# Fitting a minibinder to a DUF6314 domain-containing protein

We begin with a 71-residue minibinder that lays its strands and a long loop against the strands of its target, a DUF6314 domain-containing protein.

The target: MGFCGSWSVRRRVLDARTGQVTRFEGTALISPLRFAESGLVHHGGQTFAASRRYRLIFGEREIQVFFPDGRPFIALAHASAQRVQHICGEDRYRGRFLFADADLWTESWSVLGPRKDYRSLARYRRIAPSDPSCPGE

The starting design: MRLSDVKSKDEVRVKVNKETKTVVVIVYDKESHTSSVYELDKNGNLYYLFEFPIGFEFEPSKSNVVIVKLE

This is the structural model for those sequences.
């Protein structure tokens, strides 16, 4: 499965504590060393520009994902369906990745903590082909 | 929560809607890599609106968001 490339992204976040939905639309560029995603967040009639960036290390068995400051976030197995977890203090982020085919993957999260209870779902659709220099599956 | 309760090491960004006079405060927690968004009232109270997924930061140059340095 090709993770590298240019992707169109749509995301929804449902906050169980408020019952409100936040929406996102944007693009992501994934290359051998970097994940970069940016777009527009919509909530309550307001629009915000937002982005996220990760560092990537493509290994034999997994893709390691790091925050920009170098701290580890998650690891993605070379499998079409998988679960990941990230713990930050009392907050637990449970994620699911589904690489449905070469041009479509989804990322969902359930986030629980003393002051957090929300779920998100993002759908990534390929805009442009994978970078041939990307090392792996 | 009150605005005065925001930690000095967090990054604070402010968005003002001049039509409604609504002030939105965005708090980025560098330790957790999360952004939480609040509405600020005239008494300094922050009312939670939403959190956006881990890793996201809001971009002031492409929106009405202004970065405010806390002393």
């Amino acid at each position: 499965m090709g993770f590298c490339g240019s992707w169109s992204v749509r995301r929804r976040v449902l906050d169980a504590r408020t019952g409100q939905v936040t929406r996102f639309e944007g693009t992501a560029l994934i290359s051998p060393l970097r994940f970069a995603e940016s777009g527009l967040v919509h909530h309550g009639g307001q629009t915000f520009a937002a982005s996220r960036r990760y560092r990537l290390i493509f290994g034999e068995r997994e893709i390691q994902v790091f925050f920009p400051d170098g701290r580890p976030f998650i690891a993605l197995a070379h499998a079409s369906a998988q679960r990941v977890q990230h713990i930050c203090g009392e907050d637990r982020y449970r994620g699911r990745f589904l690489f449905a085919d070469a041009d479509l993957w989804t990322e969902s999260w359930s986030v629980l903590g003393p002051r957090k209870d929300y779920r998100s779902l993002a759908r990534y659709r390929r805009i442009a082909p994978s970078d041939p220099s990307c090392p792996g599956e | 929560m009150r605005l005065s309760d925001v930690k000095s090491k967090d990054e604070v960004r402010v968005k003002v809607n001049k039509e409604t006079k609504t002030v939105v405060v965005i708090v980025y927690d560098k330790e957790s890599h999360t952004s939480s968004v609040y509405e600020l009232d005239k008494n300094g109270n922050l009312y939670y609106l939403f959190e956006f997924p881990i890793g996201f930061e809001f971009e002031p140059s492409k929106s009405n968001v202004v970065i405010v340095k806390l002393e």

The binder's F50, F52, I54, F56 and F58 cover a largely hydrophobic surface, while its E57 and E59 pair backbone to backbone with target S51 and A49. The structures and binding effects we discuss may be plausible, but all are computed rather than measured. Every change is made in the binder.

## K30P/P53L

K30 hydrogen-bonds through its backbone to target R71, and P53 rests on target V13. Put simply, K30P/P53L is predicted to make the binder stick more tightly, so we keep both changes. P30 preserves the backbone bond, and L53 reaches target R11 and W109. Leucine's reach may help, as may a loop stiffened by P30.

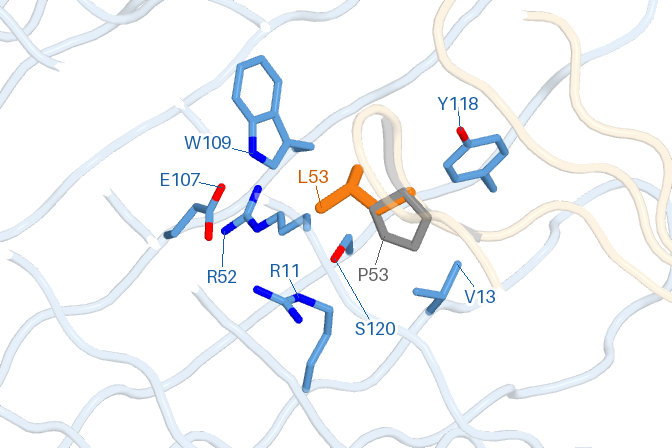
P53L, with the old side chain gray, the new one orange, and target residues including R11, V13 and W109 blue. In every panel, a dashed line is a polar contact in that particular model; the description keeps to bonds found in a majority of the models.

## Y48W/E51P/I54A

Y48 hydrogen-bonds to target D15, E51 forms a salt bridge with target K116, and I54 sits among target F67, F73 and Y93. Our model suggests that these changes severely hinder recognition. No reliable placement emerges. Proline may disrupt the binder's strand, and alanine probably leaves the aromatic pocket underfilled.

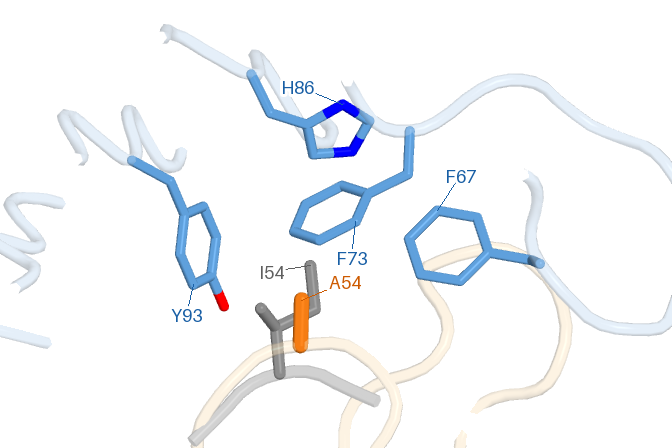
I54A beside target F67, F73, H86 and Y93.

## V24G/F50D/K62A

V24 and F50 share target F48, with F50 also covering target T22, V41 and H43. K62 grazes target T47. Applied to the best design so far, this trio strongly disfavors predicted binding. The binder's position becomes uncertain, plausibly because glycine removes packing and aspartate brings charge into a greasy patch.

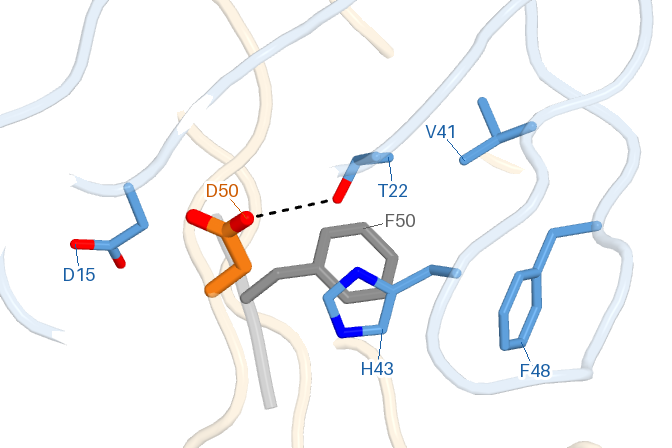
F50D beside target T22, V41, H43 and F48.

## I26A/I54V/F58N

I26 brushes target F48, I54 occupies the aromatic pocket, and F58 lies on target V41, F48 and A50. This mutant is predicted to fall far short of the best design so far. We get no dependable bound structure. Each change removes hydrophobic surface, and the combined loss may be too much.

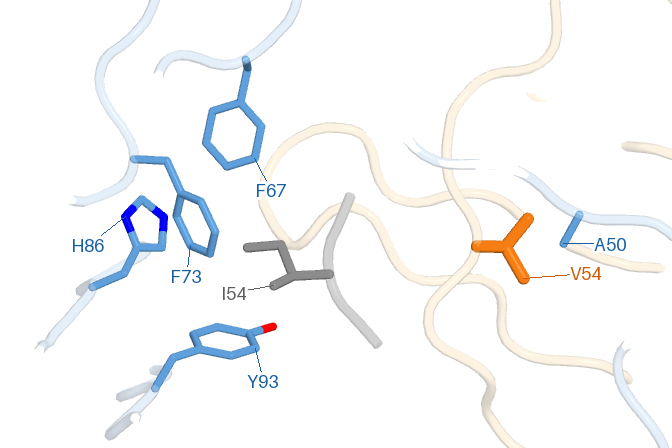
I54V, laid onto the earlier design's pose, near target F67, F73 and Y93.

## D10Y/F52M/E59D

D10 has no lasting contact, F52 touches target R11, V13, T22, F24 and V41, and E59 pairs with target A49. In short, we expect this mutant to stick about as well as the best design so far, and it is not carried forward. M52 loses target R11 and F24, while D59 keeps the backbone pairing. Contacts gained by binder K15 and K62 may offset the losses.

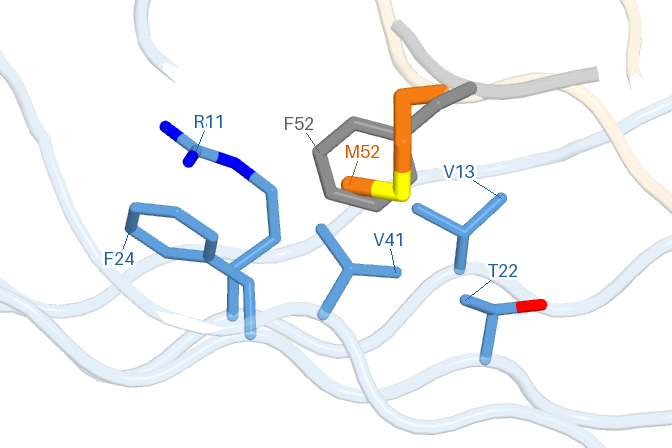
F52M beside target V13, T22, F24 and V41.

## I26V/Y48E/F52D

I26 lightly meets target F48, Y48 bonds to target D15, and F52 covers the patch around target V41. Our model suggests that recognition suffers greatly. It cannot place the binder with confidence. E48 may repel target D15, and burying D52 would mean stripping water from a charge.

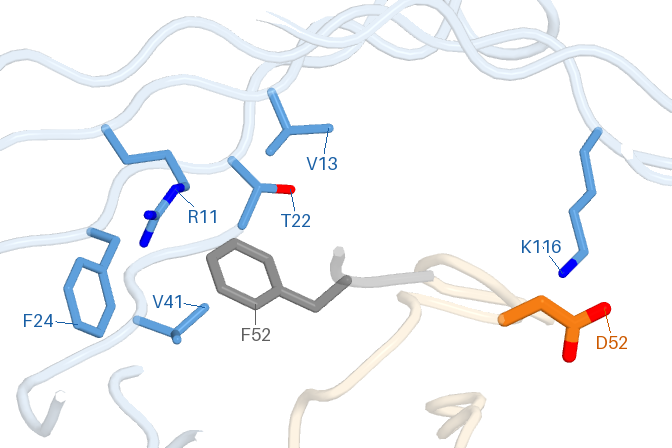
F52D, laid onto the earlier design's pose, near target V13, F24 and V41.

## E31M/S61A

E31 holds target R71 through a backbone hydrogen bond and a salt bridge, while S61 has no steady partner. Applied to the best design so far, E31M/S61A disfavors modelled binding. M31 keeps the backbone bond and lies against the arginine, but that packing probably cannot replace the charge pairing.

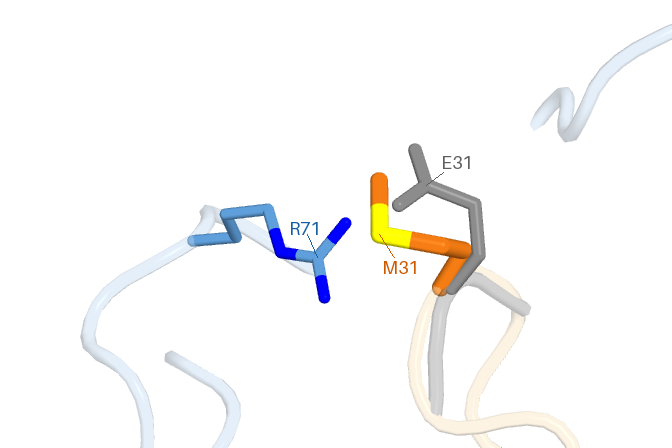
E31M beside target R71.

## F56E/S61F

F56 nestles among target R11, F24, E37 and A50 through R52, while S61 makes no regular contact. The binder with F56E/S61F is expected to underperform the best design so far by a wide margin. No trustworthy arrangement appears. Glutamate gives up the ring's packing and may be repelled by target E37.

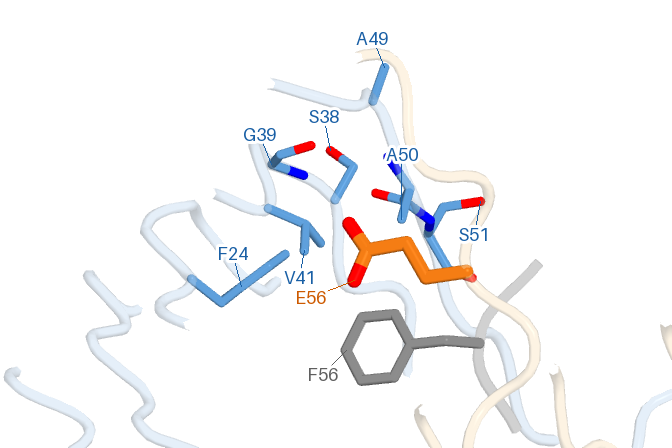
F56E, laid onto the earlier design's pose, near target F24, V41 and A50.

## V37L/L53I/I54V

V37 skims target F48, L53 leans on target R11 and W109, and I54 fills the aromatic pocket. Put simply, these changes make the predicted grip much weaker. L37 now packs against target F48, I53 trades target W109 for R52, and V54 keeps the same partners. The contacts hardly explain so large a drop, though valine may fill the pocket less snugly.

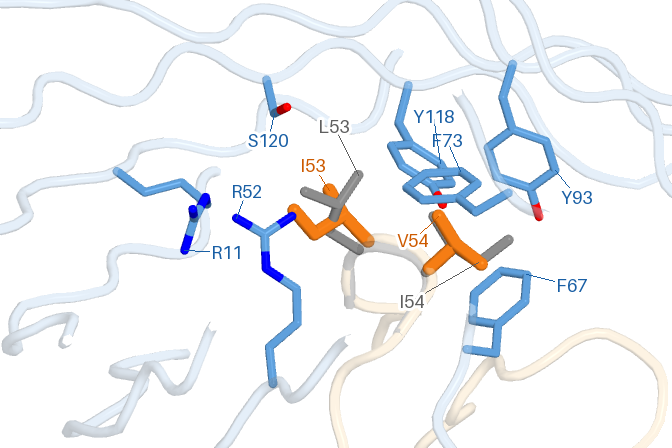
L53I/I54V with target R11, R52, F67, F73 and Y93.

## H33F/F52I/V65A

H33 touches target F67 and hydrogen-bonds to target D69. F52 covers the patch around target V41, and V65 just reaches target F48. Our model suggests that recognition is essentially unaffected, so the best design so far stands. F33 loses the hydrogen bond but spreads over target F67, P68, D69 and R71, perhaps compensating for I52, which keeps only target T22 and V41.

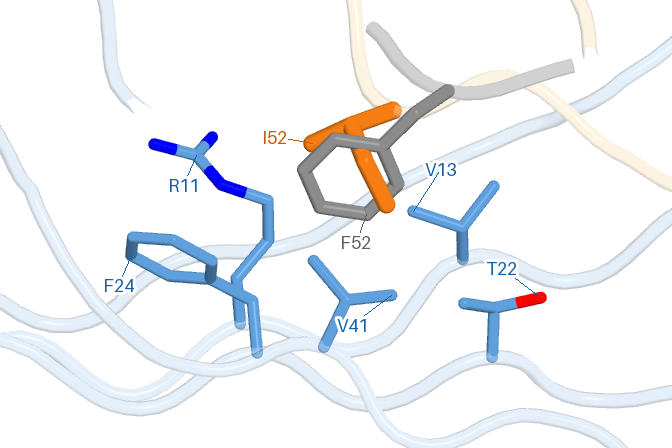
F52I beside target V13, T22, F24 and V41.

## V24T/E51R

V24 rests on target F48, while E51 pairs with target K116 and hydrogen-bonds to target Y118. Made in the best design so far, V24T/E51R is computed to disfavor binding. T24 gains a hydrogen bond to target Q46, and R51 gains one to the backbone of target R115. But R51 puts a positive charge beside target K116, which likely outweighs both.

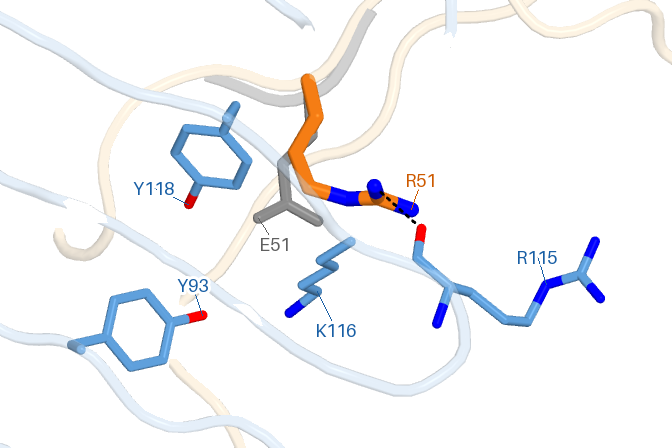
E51R beside target R115, K116 and Y118.

## F52Y/F56Y/E59M

F52 and F56 both touch target R11 and F24, and E59 pairs with target A49. This mutant trails the best design so far badly in predicted binding. Yet both tyrosines hydrogen-bond to target R11, Y56 also bonds to target E37, and M59 keeps its backbone pairing. Burying the hydroxyls may cost more than these bonds repay, and binder L53 also loses target W109.

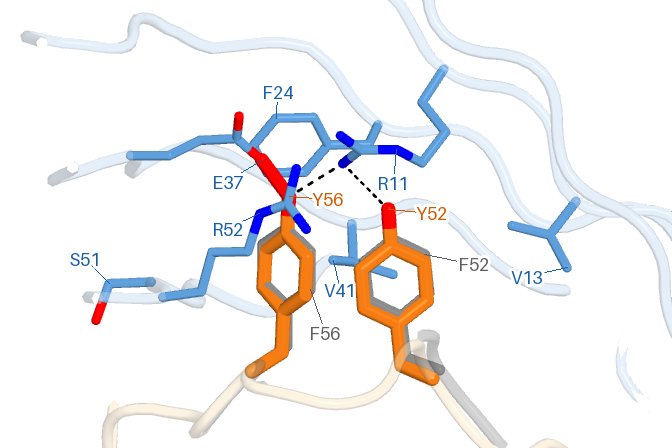
F52Y/F56Y with target R11, F24, E37 and V41.

## L49Y/F50L/S61G

L49 brushes target Q20, H43 and Q46, and F50 spans target T22, V41, H43 and F48. S61 has no stable contact. Simply put, we expect this mutant to stick far less tightly. Y49 engages target H43, but L50 retains only that histidine, and binder Y48 loses target D15 and T18. Leucine seems too small to bridge this patch.

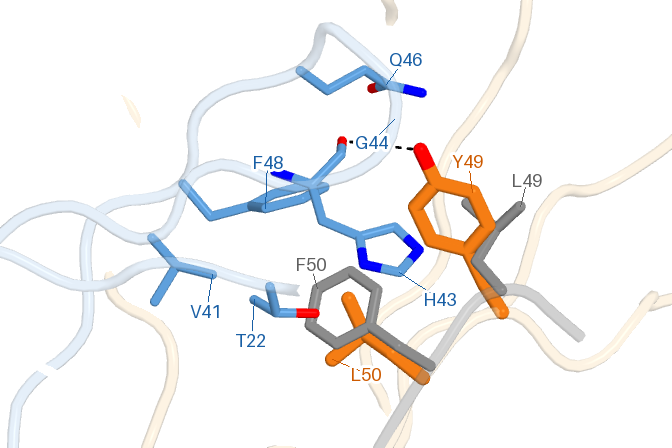
L49Y/F50L with target T22, V41, H43 and F48.

## G44E/F52M/E57I

G44 has no steady partner, F52 covers the patch around target V41, and E57 pairs with the backbone of target S51. Our model suggests that these changes sharply hinder recognition. The bound position is left unresolved. F52M appeared in a neutral mutant earlier, so one suspect is G44E, since the binder's fold may need glycine there.

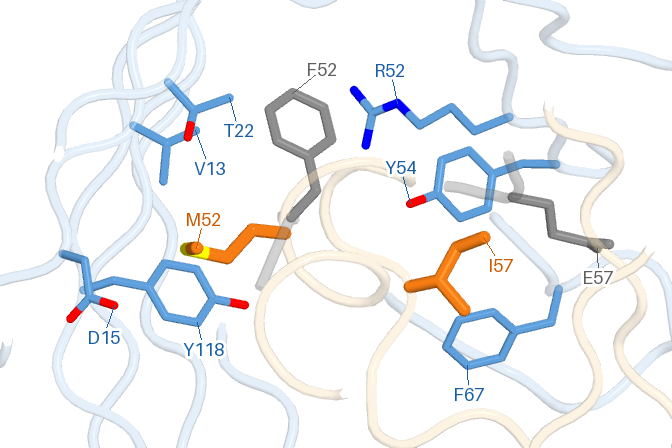
F52M/E57I with target V13, T22, R52 and Y54.

## S8K/F52E/E57I

S8 makes no lasting contact, while F52 and E57 again start on the patch around target V41 and on target S51. Applied to the best design so far, this combination disfavors predicted binding. I57 keeps the backbone bond, but E52 touches only target V41, which binder F58 loses. A carboxylate probably suits this nonpolar surface poorly.

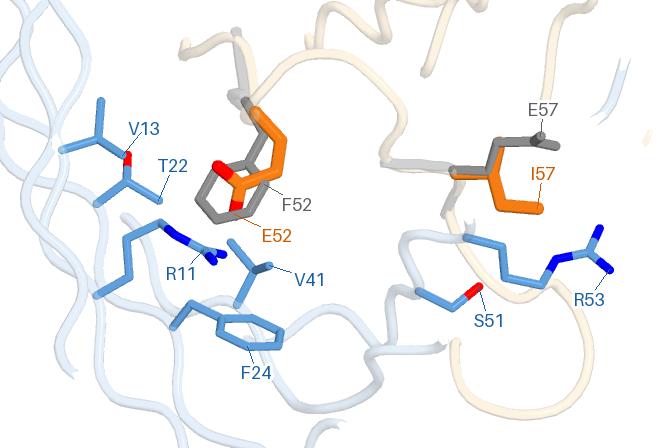
F52E/E57I with target F24, V41, S51 and R53.

## K15R/F56M/E59D

K15 has no steady contact in the best design so far. F56 sits among target R11, F24, E37 and A50 through R52, and E59 pairs with target A49. This mutant is predicted to outbind that design, and we carry all three changes forward.

R15 hydrogen-bonds to target Q46 and the backbone of target T47, and lies on target F48. M56 keeps target F24, A50 and R52, and D59 preserves the pairing. Binder F52 shifts toward target F48, while binder Y48 loses its bond to target D15. Arginine's reach and methionine's flexibility may both help, but we cannot separate them.

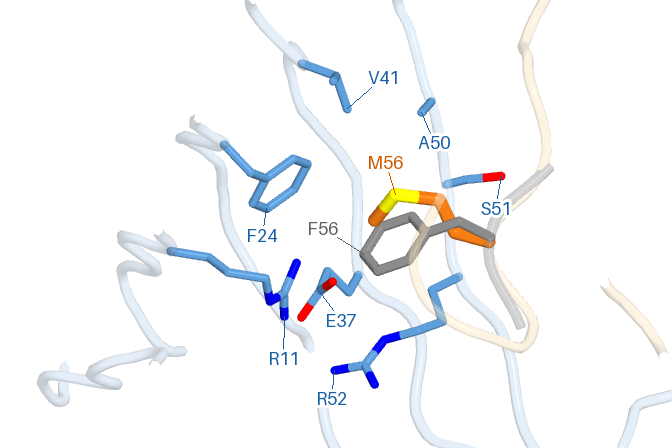
F56M beside target F24, E37, A50 and R52.

## N17D/F52M/S63N

N17 and S63 lack regular contacts, and F52 now rests on target V41 and F48. Put simply, these changes loosen the predicted grip. M52 touches only target A50, D17 grazes target Q46, and N63 bonds to the backbone of target A49. Losing the ring's packing may outweigh the polar gains.

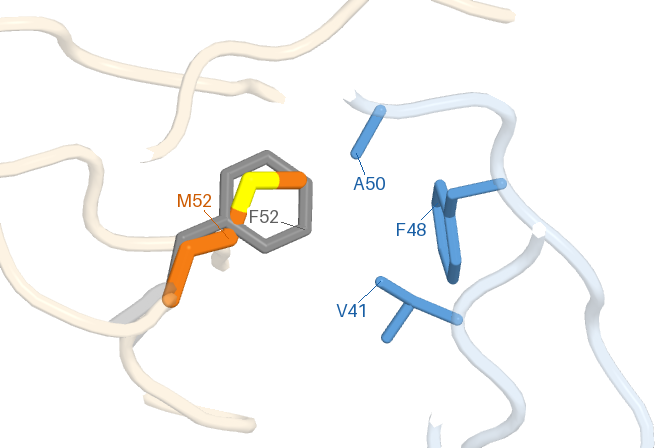
F52M beside target V41, F48 and A50.

## What this target wants

Our best design overall carries K15R/K30P/P53L/F56M/E59D. It is predicted to bind better than the start, with a confidently modelled interface.

Its sequence: MRLSDVKSKDEVRVRVNKETKTVVVIVYDPESHTSSVYELDKNGNLYYLFEFLIGMEFDPSKSNVVIVKLE

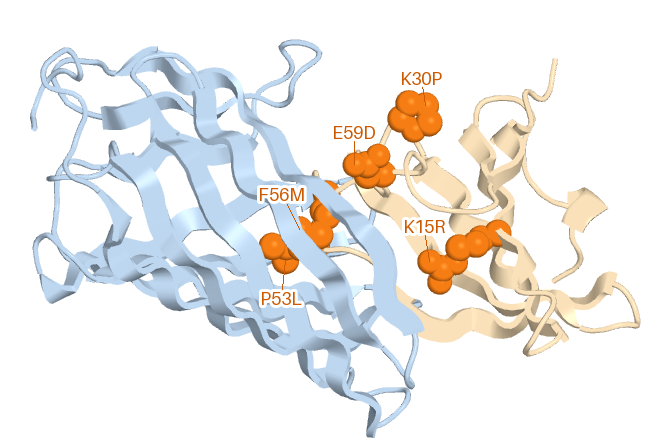
The final complex, with the target pale blue, the binder pale orange and the changed side chains as orange spheres.

Because the changes came in groups, our lessons about single positions are inferences. The predictions favor a hydrophobic center, with binder F50, F52 and F58 around target V41 and F48, and binder I54 among target F67, F73 and Y93. They favor leucine at binder position 53, reaching target W109, and methionine or phenylalanine at 56, against target F24. Position 52 accepts methionine or isoleucine in some combinations.

Around that center, they favor binder E51 beside target K116, binder E31 near target R71, and binder R15 along target Q46 through F48. Binder positions 57 and 59 pair with the target through their backbones, so their side chains appear freer to vary.

The predictions argue against acids at binder positions 50, 52 and 56, tyrosines at 52 and 56 together, smaller side chains at 50 and 54, and positive charge at 51. On this surface, an extra hydrogen bond seldom seems to make up for disturbed hydrophobic packing.